# Designing a minibinder against a cysteine metabolism repressor

Our target was the cysteine metabolism repressor from Bacillota: MKLSTRGRYGLMAMYHLAENYGEGPLSVNYIAEAEDLSVAYLEQLFSRLKTRKLVKSIRGAQGGYVLARPPEEIAIGDVISALEGEMSFSCCSAEDEISCERGEACSAKSILDRIQAQVDSVLDSMTLADMRQ

We began with this 92-residue minibinder: GKYLSGMDVKKFKNFKTFDELYKFVIKANGLNEDDDYEPEDIAFMAFYYILYAKYGYSYVDDEQEELYKKQEGKSKDELLKLVIDFYKEKFA

Backbone model:
Amino acid sequence: MKLSTRGRYGLMAMYHLAENYGEGPLSVNYIAEAEDLSVAYLEQLFSRLKTRKLVKSIRGAQGGYVLARPPEEIAIGDVISALEGEMSFSCCSAEDEISCERGEACSAKSILDRIQAQVDSVLDSMTLADMRQ
Amino acid sequence: GKYLSGMDVKKFKNFKTFDELYKFVIKANGLNEDDDYEPEDIAFMAFYYILYAKYGYSYVDDEQEELYKKQEGKSKDELLKLVIDFYKEKFA
């Protein structure tokens, strides 16, 4: 399992908003220059984050994006979910259409479920505020 | 950094396959070819550039959300058609 390009750059963009929290919006151009990223690519990332209510857009010449909530209230798991969708270690936990034929008889299911639970626990316990250290 | 460059949106009407669109968007934006970009993200960038070419600085947040929703669950062929149709709608 690894983060896609979308997940990596989305976390980088959210890091910038968290660093600047309380100091007004950050423009997409500022973040694009800071991270050497395409403006168009960042805009599509922000569109996904905005749909999941993790950021808000601010209009105007001094506009840009802000976090929708304080950094300590935004779990890393929320950001990853918005960008990657559900991350799963087993086909049994995936979308319904891709159901595993083994079902409950799968001998690996128990350990994969335990691994999944640990990963989910870590992602839910870490916040954007933890990135500032 | 990598910014909006002089992307010639007229080329969108000439693409026959999604792969051609993919390669064009990647090259025009200086994106890393070794990264694996989702088709929906590529299509979004194409829509964004068509709006930018048509309106300049008039791209608005509401249109972003609508563009994003248009792409959900689409195949590469469907996405290509949507991009081409969008170009023709804006520049017909």
């Amino acid at each position: 399992m690894k983060l896609s390009t979308r997940g990596r750059y989305g976390l980088m963009a959210m890091y910038h908003l968290a660093e600047n929290y309380g100091e007004g919006p950050l423009s997409v151009n500022y973040i694009a220059e800071a991270e050497d990223l395409s403006v168009a690519y960042l805009e599509q990332l922000f569109s996904r984050l905005k749909t999941r209510k993790l950021v808000k857009s601010i209009r105007g010449a001094q506009g840009g994006y802000v976090l929708a909530r304080p950094p300590e209230e935004i779990a890393i798991g929320d950001v990853i979910s918005a960008l990657e969708g559900e991350m799963s270690f087993s086909c049994c936990s995936a979308e319904d259409e891709i159901s595993c034929e083994r079902g409950e008889a799968c001998s690996a299911k128990s350990i994969l479920d335990r691994i999944q639970a640990q990963v989910d626990s870590v992602l839910d316990s870490m916040t954007l505020a933890d990135m500032r250290q | 950094g990598k910014y909006l460059s002089g992307m010639d949106v007229k080329k969108f009407k000439n693409f026959k396959t999604f792969d051609e669109l993919y390669k064009f968007v990647i090259k025009a934006n200086g994106l890393n070819e070794d990264d694996d970009y989702e088709p929906e993200d590529i299509a979004f960038m194409a829509f964004y550039y068509i709006l930018y070419a048509k309106y300049g600085y008039s791209y608005v947040d509401d249109e972003q959300e609508e563009l994003y929703k248009k792409q959900e669950g689409k195949s590469k062929d469907e996405l290509l058609k949507l991009v081409i149709d969008f170009y023709k709608e804006k520049f017909a």

The site on the target was mostly helical. One stretch offered Thr5, Arg6, Arg8 and Tyr9. Another ran from Val39 to Thr51 and included Ala40, Tyr41, Glu43, Gln44, Ser47 and Arg48, with a loop bearing Asp36 and Ser38 just before it.

Every structure and binding outcome here came from computation, and none was measured. Substitutions were always in the binder, and each variant was built on, and compared with, the best design so far, the current lead.

## Helix 4 and its surroundings

We started with Phe44 to Gln and Tyr48 to Gly. The phenylalanine had rested against target Glu43, Gln44 and Ser47, and the tyrosine against target Ala40 and Glu43. Binding dropped, per the model, which could not place the variant reliably. Removing both rings probably stripped away much of the surface covering the target helix.

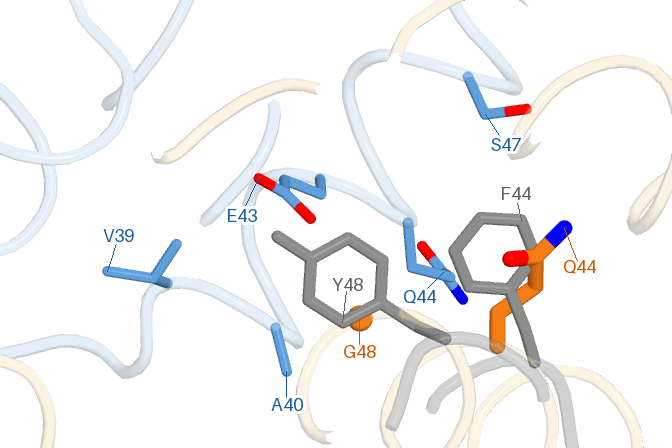
Phe44 to Gln and Tyr48 to Gly near target Ala40, Glu43, Gln44 and Ser47, with old side chains gray, new ones orange and target residues blue. Each close-up shows one of several predicted models, with close polar atoms joined by dashes; the text goes by what most predictions agree on, which may be fewer bonds.

Next came Leu31 to Ile, Asp36 to Tyr, Tyr48 to Asn and Tyr68 to Glu. The first two had only grazed target Ser38 and Thr5, respectively. Tyr48 had covered target Ala40 and Glu43, while Tyr68 had hydrogen-bonded to target Arg48 and leaned on Thr51. Predicted affinity diminished, and the binding geometry became uncertain. Losing the tyrosines was a plausible cause, but no substitution was isolated.

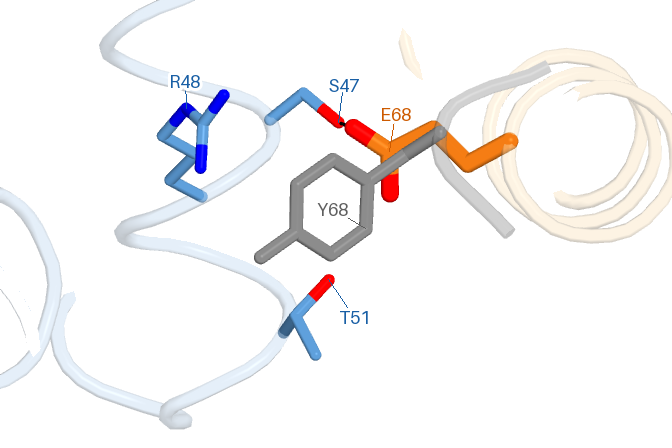
Tyr68 to Glu beside target Ser47, Arg48 and Thr51.

We then took Lys2 to Arg, Asn29 to Gln, Tyr37 to Gln and Phe44 to Asn. Lys2 had brushed target Asp36, Asn29 had hydrogen-bonded to target Ser38, Tyr37 had lain against target Thr5 and Tyr41, and Phe44 against the Glu43 helix. The set was predicted to destabilize binding. No dependable complex emerged, perhaps because small amides could not fill the space left by the rings.

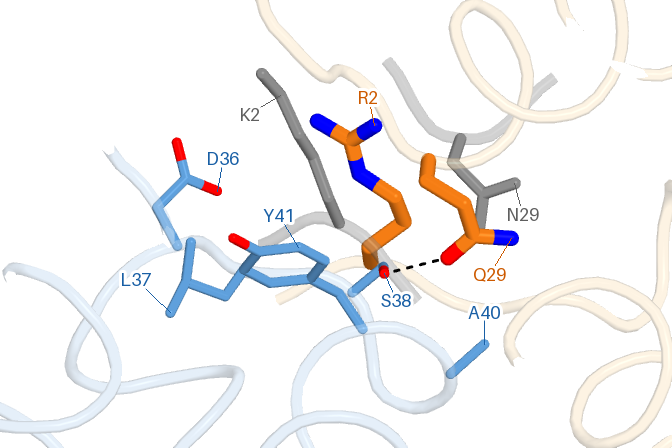
Asn29 to Gln and Lys2 to Arg near target Asp36, Leu37 and Ser38.

## Helix 5 and the acidic face of helix 4

Gln64 to Lys altered a residue in marginal contact with target Glu43, Ser47 and Tyr65. The computed verdict was neutral, so the starting design remained the lead. Lysine formed a salt bridge with target Glu43 and a hydrogen bond to Tyr65. Elsewhere, contacts with target Ser47 and Thr51 slipped away, possibly offsetting the new pairing.

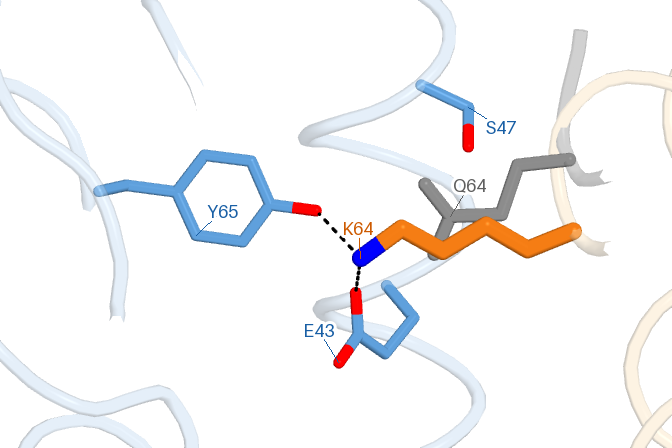
Gln64 to Lys among target Glu43, Ser47 and Tyr65.

Gly1 to Ser came with Asp41 to Tyr. The glycine had hardly reached target Asp36, whereas Asp41 had formed salt bridges with target Arg6 and Arg48. Modelled binding fell, leaving no trustworthy arrangement. The likelier cause was replacing a compact negative charge between arginines with a bulky neutral ring.

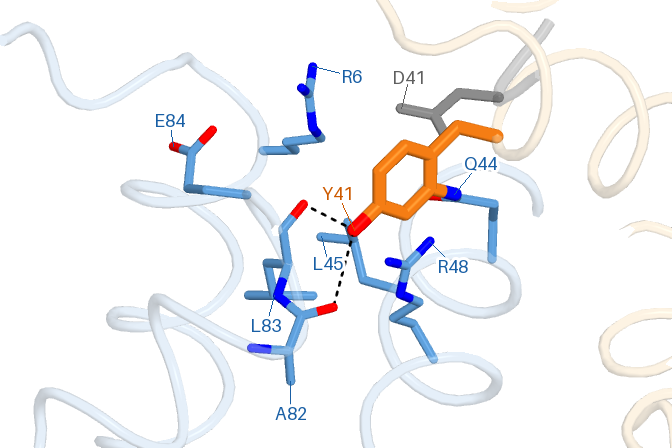
Asp41 to Tyr near target Arg6, Gln44 and Arg48.

We tried Lys2 to Trp with Tyr68 to Gln, changing the faint contact with target Asp36 and the ring against target Arg48 and Thr51. Predicted affinity was retained, and the lead stood. Tryptophan found no lasting partner, while glutamine hydrogen-bonded to target Gln44 and Ser47, which may have compensated for the ring.

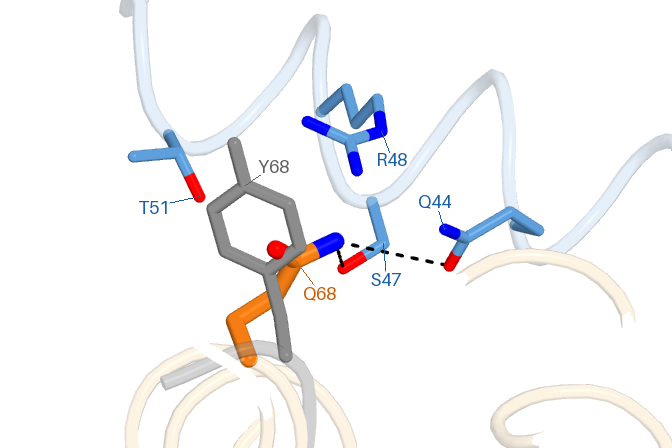
Tyr68 to Gln with target Gln44, Ser47, Arg48 and Thr51.

Another pair was Glu65 to Asp and Tyr68 to His. Glu65 had skimmed target Ser47 and Thr51, beside Tyr68's contact with target Arg48. This pair was computed to be neutral for binding and was not kept. Aspartate stayed peripheral, while histidine lay against target Arg48 and hydrogen-bonded to Ser47. Position 68 apparently did not require tyrosine.

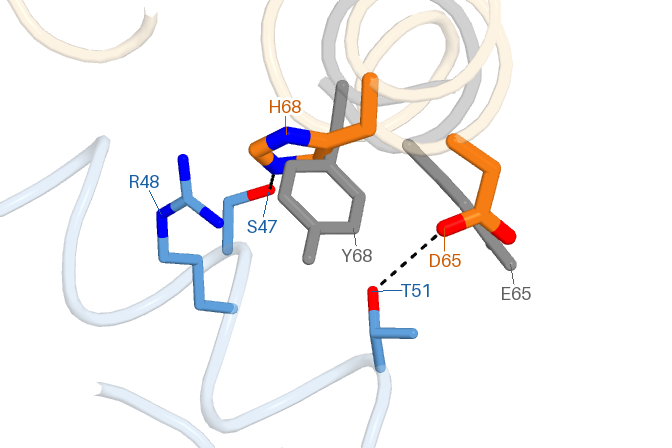
Tyr68 to His and Glu65 to Asp near target Ser47, Arg48 and Thr51.

## The loop facing the target's N-terminal helix

We combined Lys2 to Glu, Asp35 to Tyr, Phe44 to Lys and Tyr48 to Phe. Asp35 had touched target Thr5 and formed a salt bridge with Arg8. Lys2 had sat near target Asp36, and the two rings over target Glu43. The prediction was a loss, with no reliable placement. Either the missing salt bridge or the missing Phe44 ring could have mattered, so this said little about Tyr48's hydroxyl.

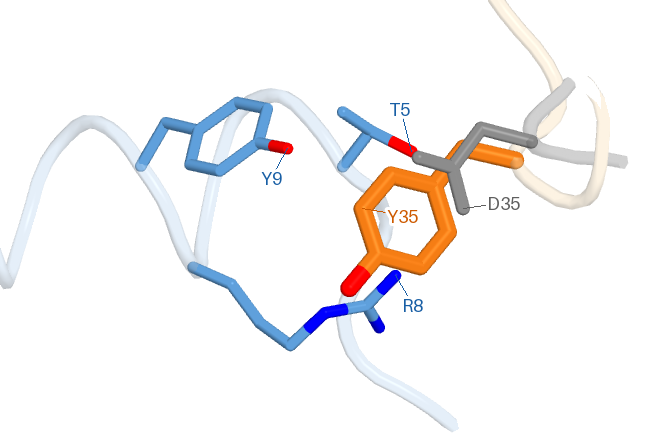
Asp35 to Tyr beside target Thr5, Arg8 and Tyr9.

Then came Gly1 to Trp, Asp35 to Gln, Glu40 to Asn and Tyr49 to Ser. Gly1 and Glu40 had lightly met target Asp36 and Arg48, respectively. Asp35 had paired with target Arg8, and Tyr49 had rested on target Ala40. Binding weakened, per the model, and the complex was poorly defined. Removing two acids facing an arginine-rich surface may have contributed.

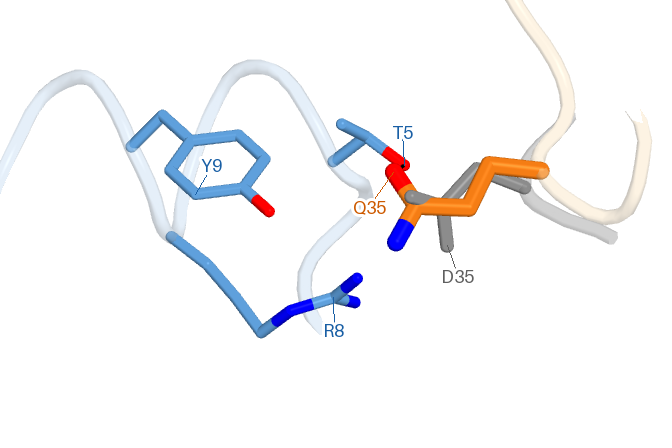
Asp35 to Gln facing target Thr5, Arg8 and Tyr9.

Tyr3 to Phe and Asp35 to Phe changed the contacts with target Val39 and with target Thr5 and Arg8, respectively. Expected affinity declined, again without a credible geometry. Since position 3 gave up only a hydroxyl, suspicion fell mainly on the lost charge at 35.

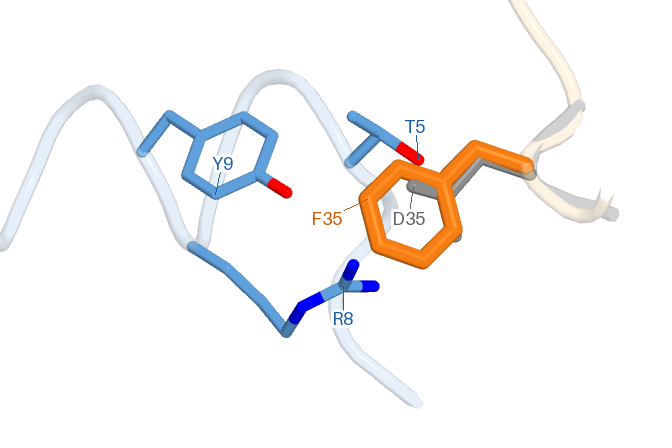
Asp35 to Phe, laid onto the earlier design's pose, near target Thr5, Arg8 and Tyr9.

## Across the binding face

The next variant carried Leu4 to Glu, Phe15 to Met, Asn29 to Leu and Gln64 to Lys. Leu4 had contacted target Val39, Phe15 had no steady partner, Asn29 had hydrogen-bonded to target Ser38, and Gln64 had hovered near target Glu43. The combination was predicted to stabilize binding, and it became the current lead.

Lys64 again engaged target Glu43 and Tyr65, and binder Asp35 now reached target Tyr9. Glu4 and Leu29 made only glancing contacts, and Met15 no lasting ones. Because Lys64 alone had been neutral, the other substitutions presumably contributed, though the contacts did not show how.

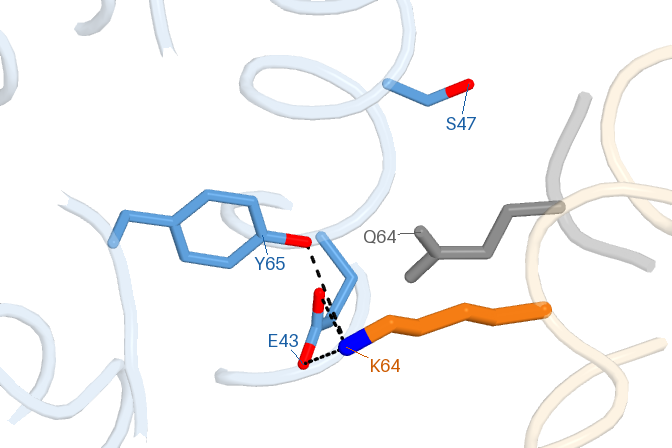
Gln64 to Lys with target Glu43, Ser47 and Tyr65.

On this lead we tried Glu40 to Trp. Here the glutamate had formed salt bridges with target Arg6 and Arg48. The computed result was a loss, and the variant could not be positioned with confidence. This isolated substitution suggested that a large neutral ring suited the arginines less well than an acid.

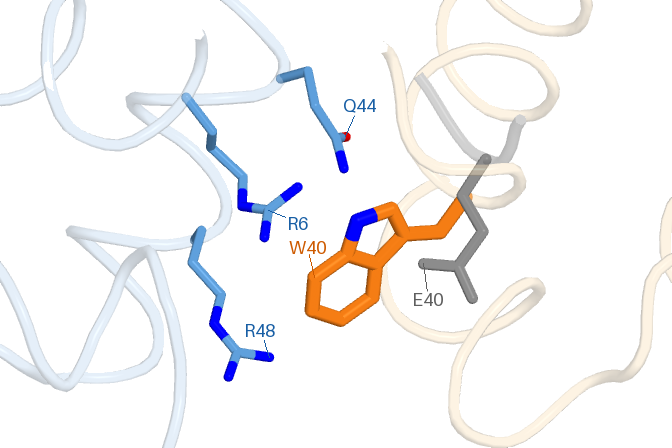
Glu40 to Trp near target Arg6, Gln44 and Arg48.

Phe44 to His replaced the ring nestled against target Ala40, Glu43 and Gln44. Modelled binding dropped sharply, and no convincing complex remained. Histidine is aromatic too, but smaller and more polar. Together with the earlier Gln, Asn and Lys variants, this pointed to a need for a hydrophobic side chain here.

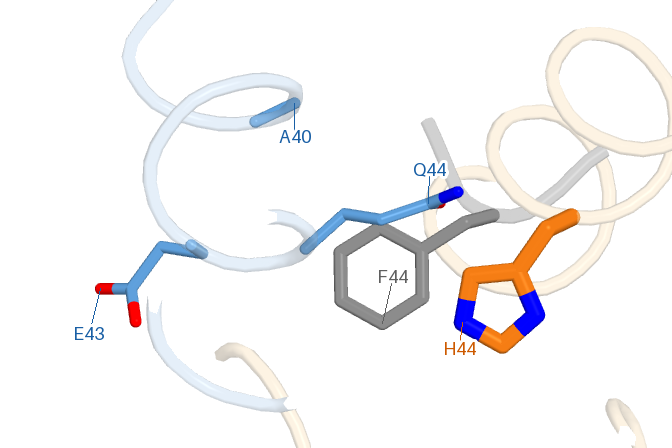
Phe44 to His against target Ala40, Glu43 and Gln44.

We next made Glu4 to Lys, Asp35 to Trp, Glu40 to Asp and Tyr48 to Val. Glu4 had grazed target Val39, Asp35 had engaged target Thr5, Arg8 and Tyr9, Glu40 had bridged target Arg6 and Arg48, and Tyr48 had covered target Ala40 and Glu43. Predicted affinity fell a long way, with the geometry unresolved. Several contacts were probably disturbed at once, so blame could not be assigned.

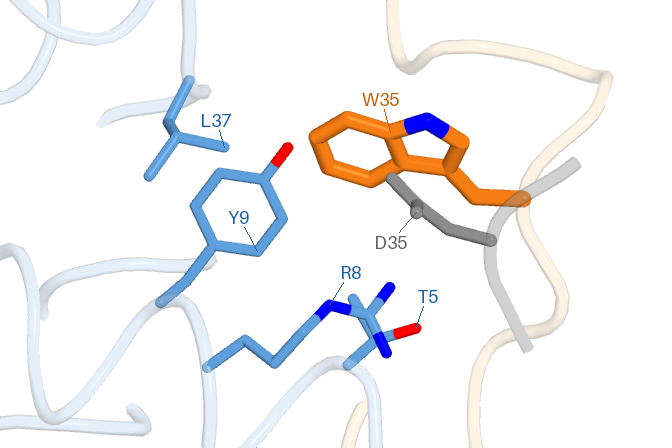
Asp35 to Trp among target Thr5, Arg8, Tyr9 and Leu37.

Leu29 to Met, Asp61 to Arg, Glu65 to Lys and Gln71 to Asn followed. Leu29 had brushed target Ser38, and Asp61 had sat near the like charge of target Glu43. Glu65 had formed a salt bridge with target Lys50, and Gln71 a hydrogen bond to target Gln44. The set was computed to be strongly destabilizing and gave no reliable complex. Any relief near Glu43 may have been outweighed by setting a lysine against target Lys50.

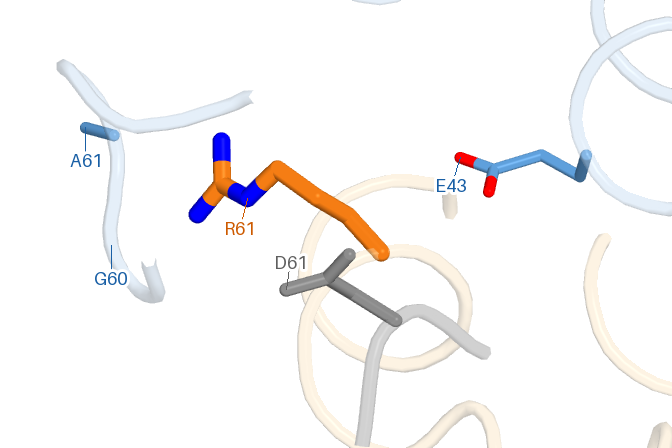
Asp61 to Arg near target Glu43, Gly60 and Ala61.

## Around the target's Arg6 and Arg48

Glu38 to Leu changed a loop residue that had lain along target Arg6. The model called this a loss. Leucine scarcely reached the arginine, and binder Gln71 lost its hydrogen bond to target Gln44. Glutamate's charge probably suited this positive patch even without a salt bridge.

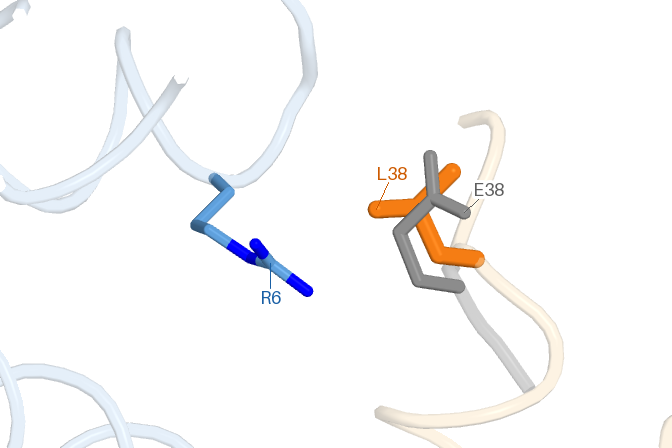
Glu38 to Leu beside target Arg6.

We then paired Tyr49 to Val with Tyr68 to Leu. In this lead, Tyr49 had rested on target Ala40 and Tyr68 on target Ser47. Predicted binding rose substantially, and the variant became the current lead.

Valine only brushed target Ala40, while leucine fitted against target Ser47 and Arg48. Binder Tyr3 gained a hydrogen bond to target Asp36, and Glu4 one to the backbone of target Ala40, although Asp41 lost its hydrogen bond to target Gln44. Smaller side chains may have let helix 1 settle closer, but neither substitution was tested alone.

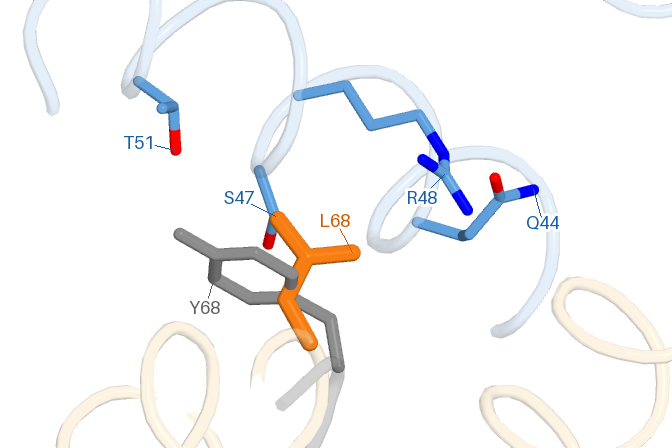
Tyr68 to Leu near target Gln44, Ser47, Arg48 and Thr51.

## The loop and helix 3

Binder Asp36 to Glu lengthened a residue that had hydrogen-bonded to target Thr5, both through the backbone and by a further bond. Computed affinity improved, and this variant took over as the lead. Only the backbone hydrogen bond remained, so the contacts did not explain the gain.

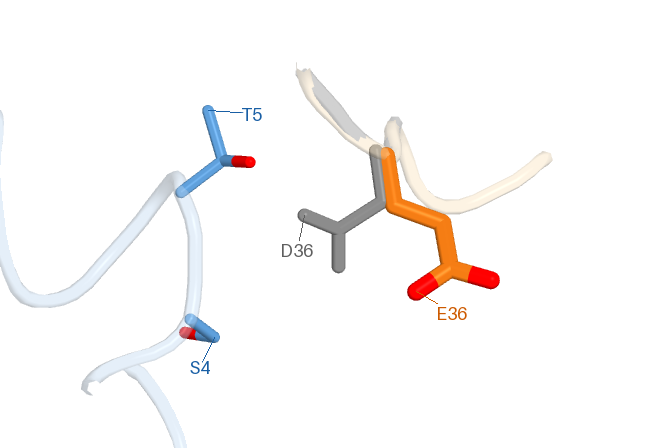
Binder Asp36 to Glu beside target Ser4 and Thr5.

Val25 to Ile altered a helix 3 residue with no steady contact with the target. The change was predicted to be neutral for binding and was not kept. Isoleucine also stayed clear of the target, which probably explained the lack of effect.

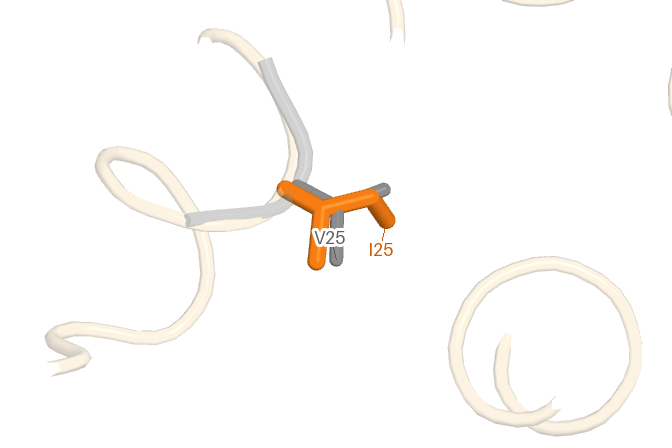
Val25 to Ile, with no target residue close enough to be drawn.

## What the target asked of a binder

The best design overall carried Leu4 to Glu, Phe15 to Met, Asn29 to Leu, Asp36 to Glu, Tyr49 to Val, Gln64 to Lys and Tyr68 to Leu. Its interface was modelled confidently, and it was predicted to bind far better than the start.

Its sequence was: GKYESGMDVKKFKNMKTFDELYKFVIKALGLNEDDEYEPEDIAFMAFYVILYAKYGYSYVDDEKEELLKKQEGKSKDELLKLVIDFYKEKFA

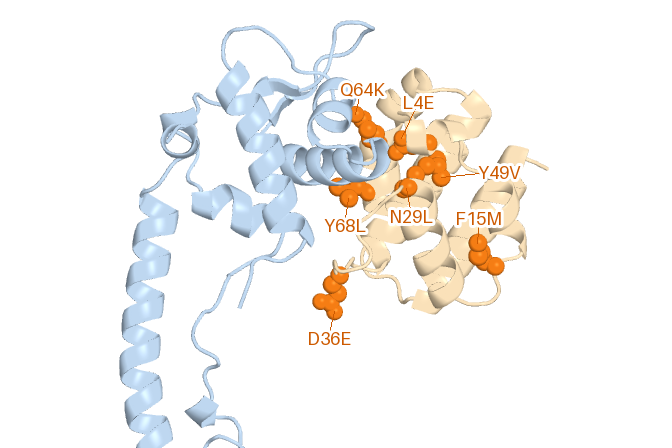
The whole final complex, with the target pale blue, the binder pale orange and side chains that differ from the start as orange spheres.

The predictions favored a hydrophobic center: binder Phe44, Met45 and Tyr48 over target Ala40, Tyr41, Glu43 and Gln44, with binder Tyr37 against target Thr5 and Tyr41. The evidence was firmest for Phe44, as Tyr37 and Tyr48 changed only in combinations and Met45 was never varied.

Beside that center, they favored acids facing the target's arginines: binder Asp35 at Arg8, Glu38 at Arg6, and Asp41 at Arg6 and Arg48. Single substitutions supported Glu38 and also Glu40, although Glu40 was not among the final contacts.

At the edges, the predictions favored Val49 together with Leu68, and Glu at binder position 36. Binder Tyr3 and Glu4 hydrogen-bonded around the target's Asp36 loop, and Lys64 complemented target Glu43 without helping on its own. The changes to avoid, by these predictions, were polar replacements for Phe44, drastic trimming of Tyr48, and neutral side chains in place of the acids facing the arginines.